The target is a baseplate protein from a phage of Hyphomicrobiales, and the sequence used here may be just one domain of it.

Target sequence: MLDPVATRLRRQMRHVERLNRRVSLADVPGKVIAGSQDMEARTLRLDIGRSADGRVIKSPKVNWQQPGAGTFMMHAKPKDGEQMRLRSPSGTVGTASLADWSTFDDDNAPPSKDGEAAVIAFGGKASITFRDGSLKLAVGGASIELTEDKIEQAAEAIALAGSALTHNEKNIGSTHTHGGVARGGARTDPPG

The site combines an arginine-rich helix, an exposed strand and neighbouring loops. The binder is a 63-residue minibinder.

Starting sequence: MKVYAEVDEENNLVLIFLDDGEDVYFYSVFKEDVLQNLPEGYQPYVLIELSKSASEETIRLVQ

At the outset, the binder's third strand pairs with the target backbone: V24 and F26 hydrogen-bond to the target's K58, and S28 to its V93. The binder's E6, D19 and D23 form salt bridges with the target's R21, R55 and K58, respectively.

The structures and effects described here are model predictions, untested by experiment. All substitutions are in the binder, and each variant is compared with the parent sequence, meaning the best design up to that point.

The first variant combines E6W and G21N. E6, on the first strand, pairs with the target's R21, while the loop residue G21 grazes the target's R55. The combination is predicted to be severely damaging, with no reliable binding mode. Tryptophan may be too bulky here, or the loop may need glycine's flexibility.

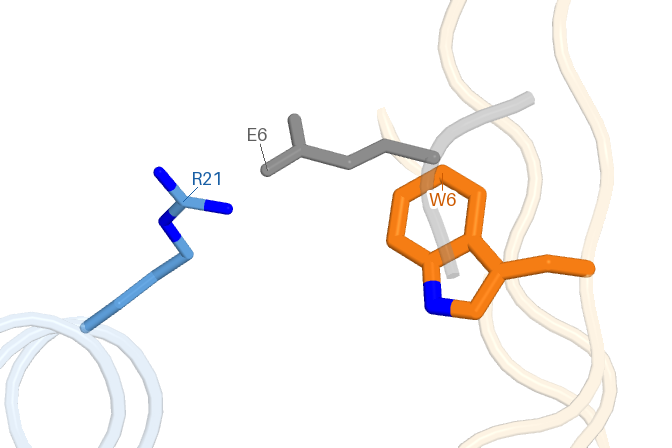
E6W beside the target's R21, with the old side chain in gray, the new one in orange and target residues in blue. The close-ups each come from a single predicted structure, whose polar contacts are dashed; the text counts only contacts that most of the models share.

Next come E6Q and F26I. E6 again starts from its salt bridge, and F26 rests against the target's hydrophobic L25, I48 and V93. This variant is predicted to be damaging, and the binder cannot be placed with confidence. Isoleucine is shorter and branches near the backbone, so it may not fill the space the phenyl ring occupies.

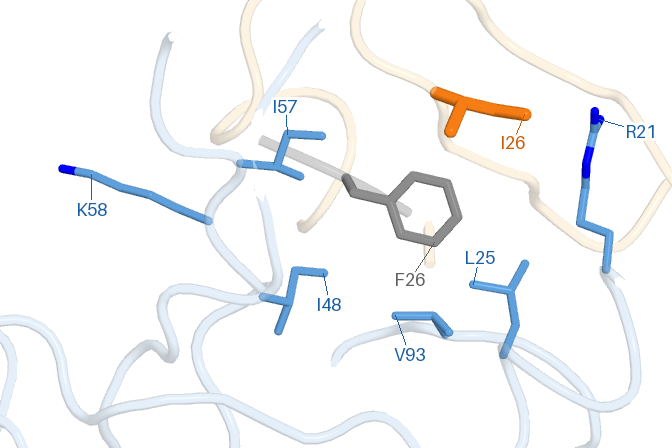
F26I with the target's L25, I48, I57 and V93.

E10M and S28D change two hydrogen-bonding residues. E10, in a loop, bonds to and lies against the target's H15, and the S28 hydroxyl bonds to the backbone of the target's V93. The predicted effect is damaging, leaving no dependable complex. Methionine is a poor hydrogen-bond partner, and aspartate would put a charge against the backbone while removing a donor, so either could be responsible.

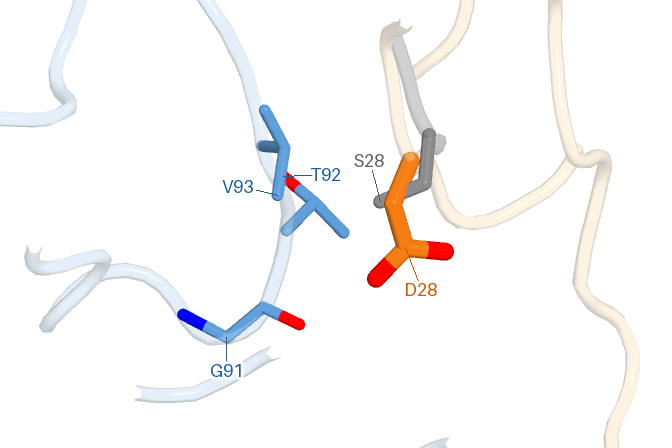
S28D next to the target's G91, T92 and V93.

In the L15M and Y25N variant, the original leucine contacts the target's R21 from the second strand, and the tyrosine lies against the target's R45 and K58. The pair is predicted to be damaging, with the binder's position uncertain. An aromatic ring suits the long stems and positive tips of arginine and lysine, and asparagine probably offers them too little surface.

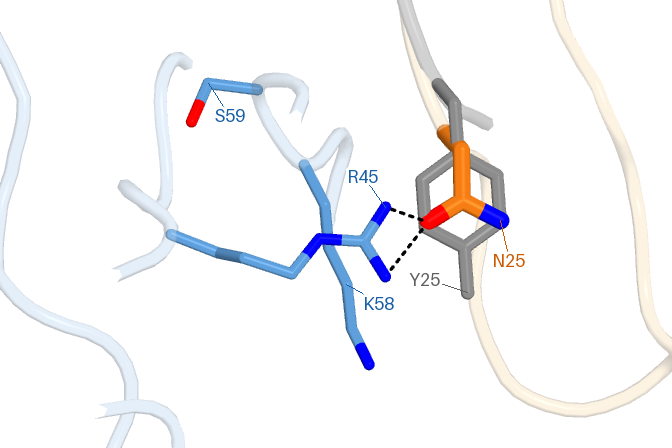
Y25N near the target's R45, K58 and S59.

V24P and Y27R both fall on the pairing strand. V24 touches the target's I57 alongside its backbone bond to K58, and Y27 covers the target's P60. Together they are predicted to be highly damaging, and no convincing arrangement emerges. Proline lacks an amide hydrogen and tends to disrupt strand pairing, while arginine brings positive charge to an already basic site.

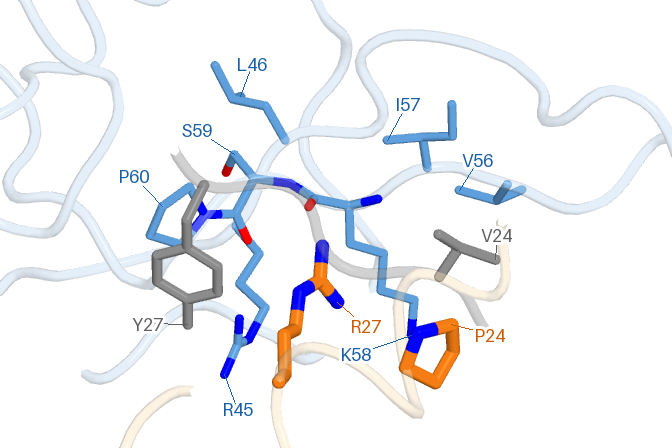
V24P and Y27R along the target's V56, I57, K58, S59 and P60.

S28D returns with D23E. The serine bonds to the target's V93, and D23, in the loop before the third strand, holds the target's K58 by packing and a salt bridge. This is predicted to be strongly damaging, without a trustworthy docking position. Both variants containing S28D lose ground, which casts suspicion on it, although glutamate's extra length at position 23 may also matter.

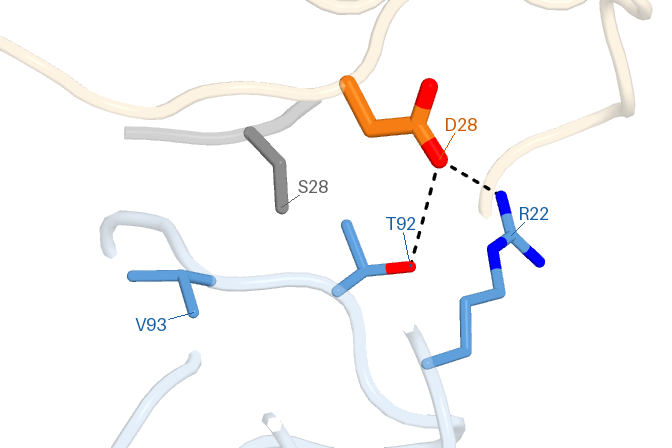
S28D with the target's R22, T92 and V93.

F26I is now paired with S28Y, altering two residues that meet the target's V93, one by packing and one by hydrogen bonding. The prediction is again severely damaging, and the complex is poorly defined. Tyrosine keeps a hydroxyl but holds it far from the serine's position, and its ring may crowd the target loop.

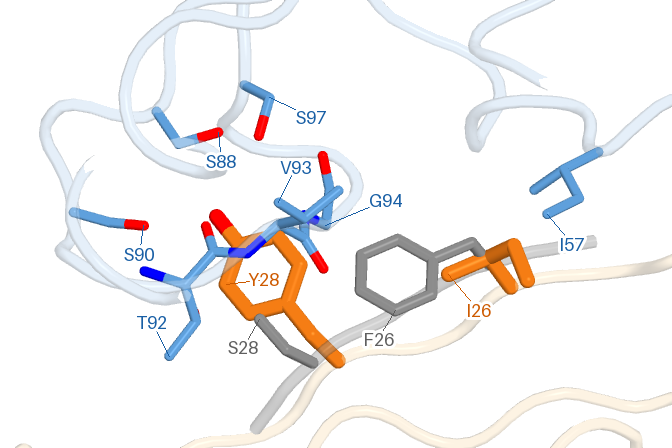
F26I and S28Y among the target's I57, S90, T92, V93 and G94.

K52E and L61Q lie in the binder's second helix, where neither original residue has a lasting target contact. This variant is predicted to be advantageous and becomes the parent sequence. The new side chains also stay clear of the target, but the binder shifts and F26 gains packing against the target's I57. A more negative binder may suit the basic site, though direct contacts made by these two residues cannot explain the gain.

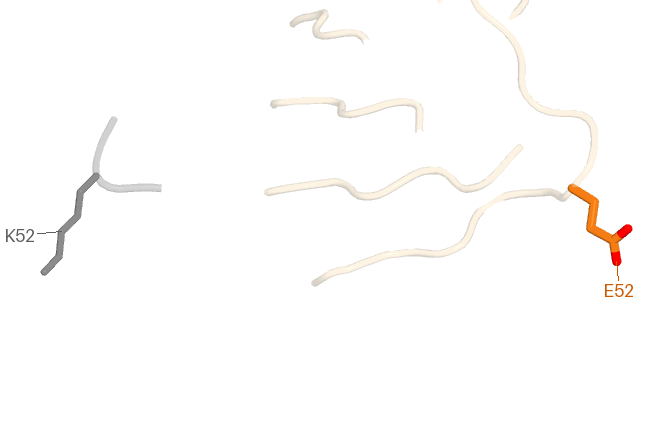
K52E, with no target residue close enough to be drawn.

On this parent, Y25D and S28L replace the ring lying on the target's R45 and K58 and the serine bonded to its V93. They are predicted to be very damaging, and no binding mode stands out. Aspartate complements those target charges but, like asparagine, lacks the ring's surface. Leucine adds bulk and cannot reproduce the serine's side-chain hydrogen bond.

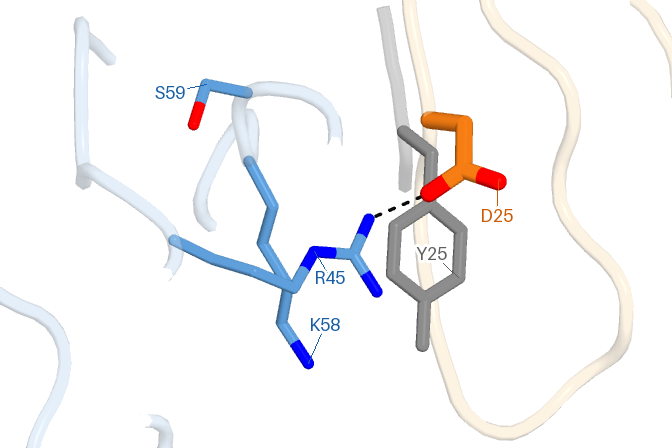
Y25D facing the target's R45, K58 and S59.

S51P and S53E sit just before and within the second helix, and neither serine consistently touches the target. The pair is predicted to be damaging. The binder moves, yet both positions remain out of contact, so the interface offers no clear explanation. Proline might constrain the approach to the helix unfavorably.

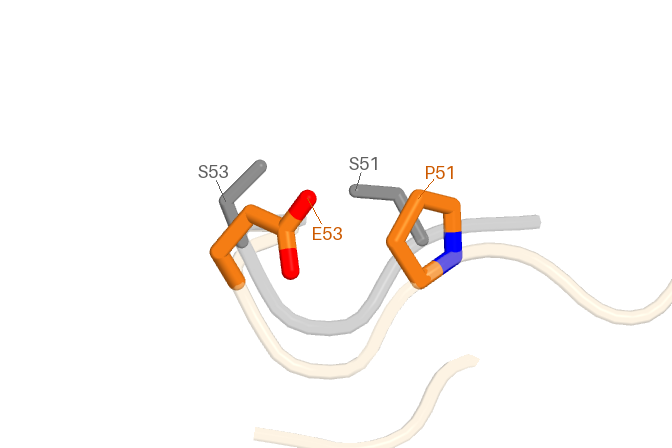
S51P and S53E, with no target residue near enough to show.

D23L and R60Y change the aspartate paired with the target's K58 and a second-helix arginine that brushes the target's T95. A strongly damaging effect is predicted, with no credible placement of the binder. Leucine cannot form the salt bridge, which is a plausible cause, though the tyrosine's share is unknown.

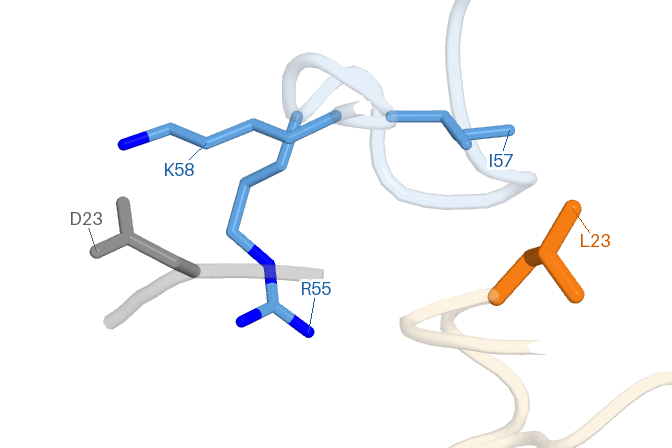
D23L beside the target's R55, I57 and K58.

The following variant carries L13G and E22Q. L13, on the second strand, lightly touches the target's R21, L25, G91 and T92, and E22 only skims the target's R55. It is predicted to be severely damaging, and the binding geometry is unresolved. Such faint contacts hardly account for this. Glycine may destabilize the binder's sheet, and glutamine removes a negative charge near an arginine.

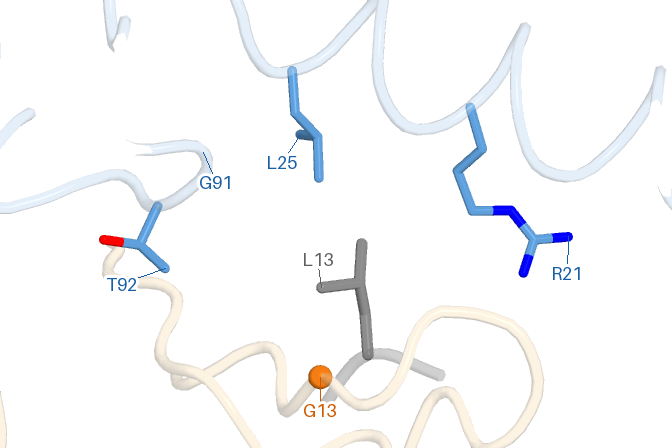
L13G with the target's R21, L25, G91 and T92.

N11E and D19N move a negative charge from one part of the binder to another. In this parent, the loop residue N11 is just within reach of the target's R21, while D19 forms its salt bridge with the target's R55. The exchange is predicted to be highly damaging, yielding no reliable complex. Net charge is unchanged, suggesting that the location of an acid matters, or that the loop accommodates glutamate poorly.

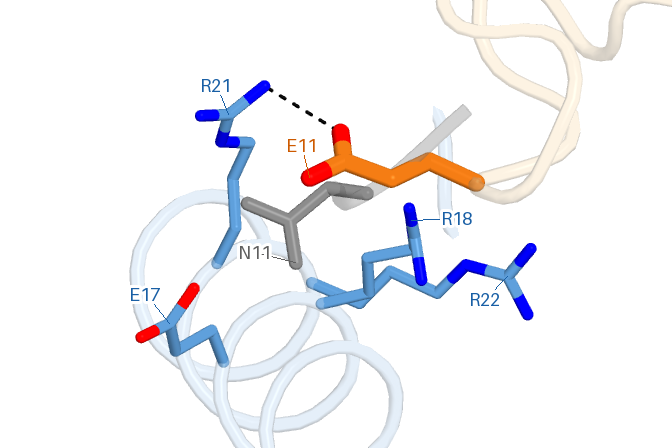
N11E near the target's E17, R18, R21 and R22.

N11S comes with E56K. N11 starts from the same marginal contact, and E56, in the second helix, forms a salt bridge with the target's R45 in this parent. The variant is predicted to be damaging. The binder shifts, S11 makes a backbone hydrogen bond to the target's R22, and K56 has no stable contact. The binder's S28 and F30 gain contacts with the target's G91 and S90, respectively, while Y27 leaves the target's G94 and Q63 loses a bond to its V93 backbone. Placing a positive charge near the target's R45 may outweigh the gains.

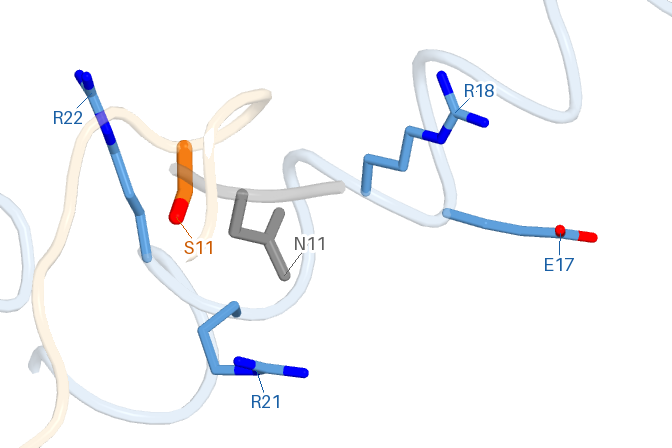
N11S near the target's E17, R18, R21 and R22.

L15M reappears with F30W. Here L15 only grazes the target's R21 and L25, and F30, on the third strand, rests on the target's T92. These substitutions are predicted to be tolerated, with essentially no change, so the parent sequence stays. M15 packs against the target's L25, and the larger W30 covers its G91 as well as T92. Both positions seem to have some room, and the result points to Y25N as the likelier problem in the earlier L15M variant.

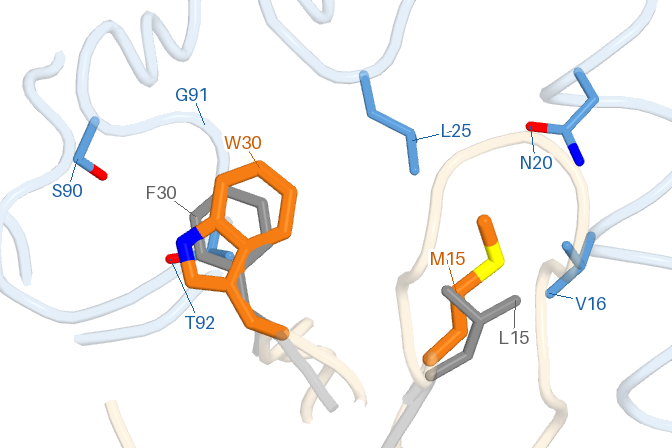
F30W and L15M with the target's N20, L25, S90, G91 and T92.

S53E is tried again with V62I, both at second-helix positions lacking persistent target contacts. This combination is predicted to be advantageous, and both substitutions are carried forward. E53 stays off the target and I62 just reaches its T95. As the binder shifts, it loses the Y27 contact with the target's G94, the E56 salt bridge to its R45 and the Q63 bond to its V93, so the contacts do not explain the improvement. Added negative charge or better helix packing might. In hindsight, S51P looks the more likely liability in the earlier S53E pair.

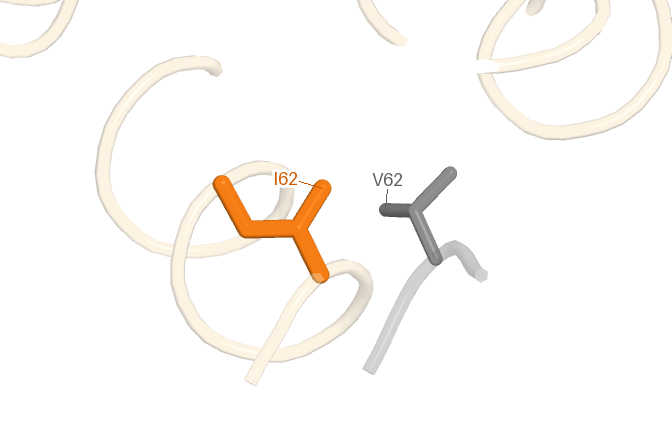
V62I, with no target residue within drawing range.

E6Q now accompanies T58V. E6 still forms its salt bridge with the target's R21, and the binder's T58, in the second helix, makes no regular target contact. The variant is predicted to be advantageous and becomes the new parent sequence. Q6 retains only a slight contact with R21, and V58 stays away from the target. Elsewhere, V24 packs against the target's R55, S28 bonds to its G91 backbone, and F30 trades its G91 contact for S90. Neither substitution can be credited alone, but the E6 salt bridge appears dispensable, making F26I the stronger suspect in the earlier E6Q pair.

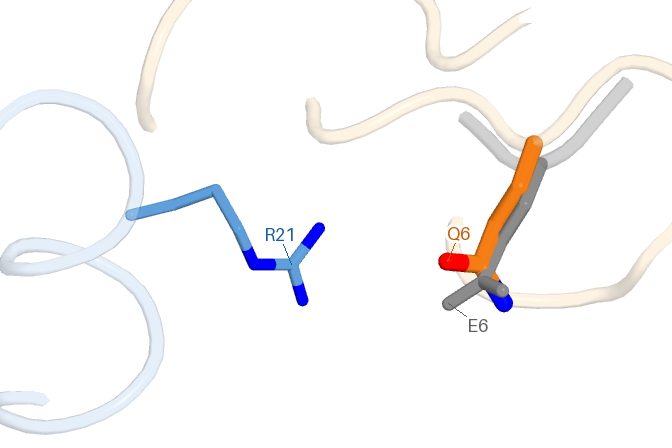
E6Q beside the target's R21.

G21E and S28F replace the glycine that skims the target's R55 and the serine now bonded to the backbone of the target's G91 and V93. They are predicted to be severely damaging, with no well-defined binding position. Phenylalanine probably crowds the loop and has no hydroxyl to offer it. As with G21N, losing the glycine may also strain the binder's turn.

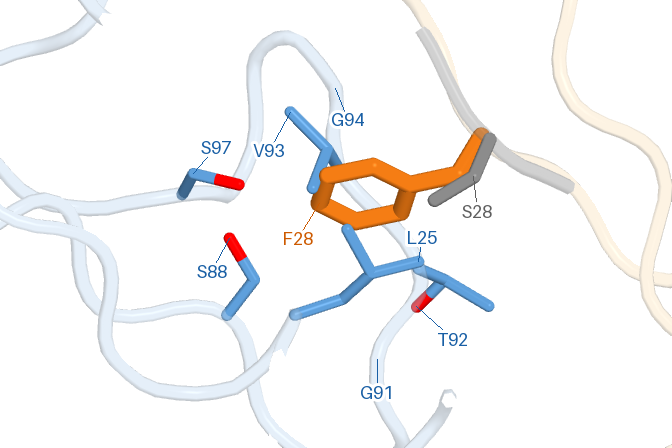
S28F among the target's L25, S88, G91, T92, V93 and G94.

The best design overall is therefore the E6Q and T58V variant, which also carries K52E, S53E, L61Q and V62I. It is predicted to be far better than the starting design, with a confidently modelled interface.

Final sequence: MKVYAQVDEENNLVLIFLDDGEDVYFYSVFKEDVLQNLPEGYQPYVLIELSEEASEEVIRQIQ

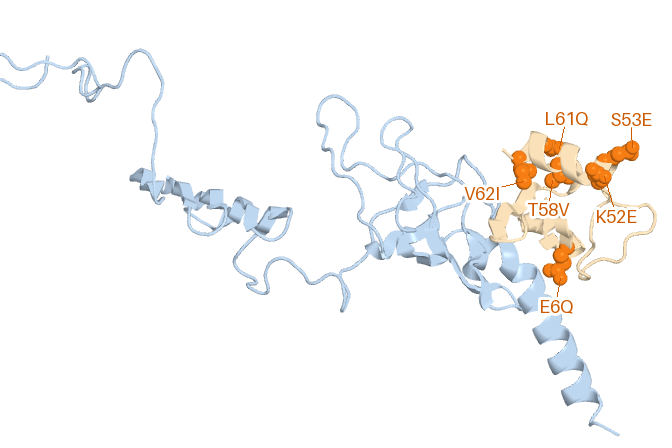
The final complex, with the target in pale blue, the binder in pale orange and side chains that differ from the start as orange spheres.

For this target, the predictions favor an intact pairing strand, with the binder's V24 and F26 bonded to the backbone of the target's K58. They favor aromatic rings at binder positions 25 (against the target's R45 and K58), 26 (its L25, I48 and V93), 27 (its P60) and 30 (its R22, S90 and T92), where tryptophan also appears acceptable. Position 28 seems to need a small hydrogen-bond donor, since every variant replacing this serine fares worse.

Around that strand, the models favor well-placed acids: the binder's D19 for the target's R55, D23 for its K58 and, in the final design, D8 for its R21. The binder's N11 and L13 lie against the target's R22, with N11 also bonding to the target's R18 backbone.

The predictions argue against proline in the pairing strand, bulk or charge at position 28, smaller side chains at 25 and 26, replacing the binder's G21 or L13, and adding positive charge. Because the substitutions all come in pairs, these individual preferences remain inferences. With the central contacts preserved, the predicted gains come from variants that alter the second helix, mostly away from the target.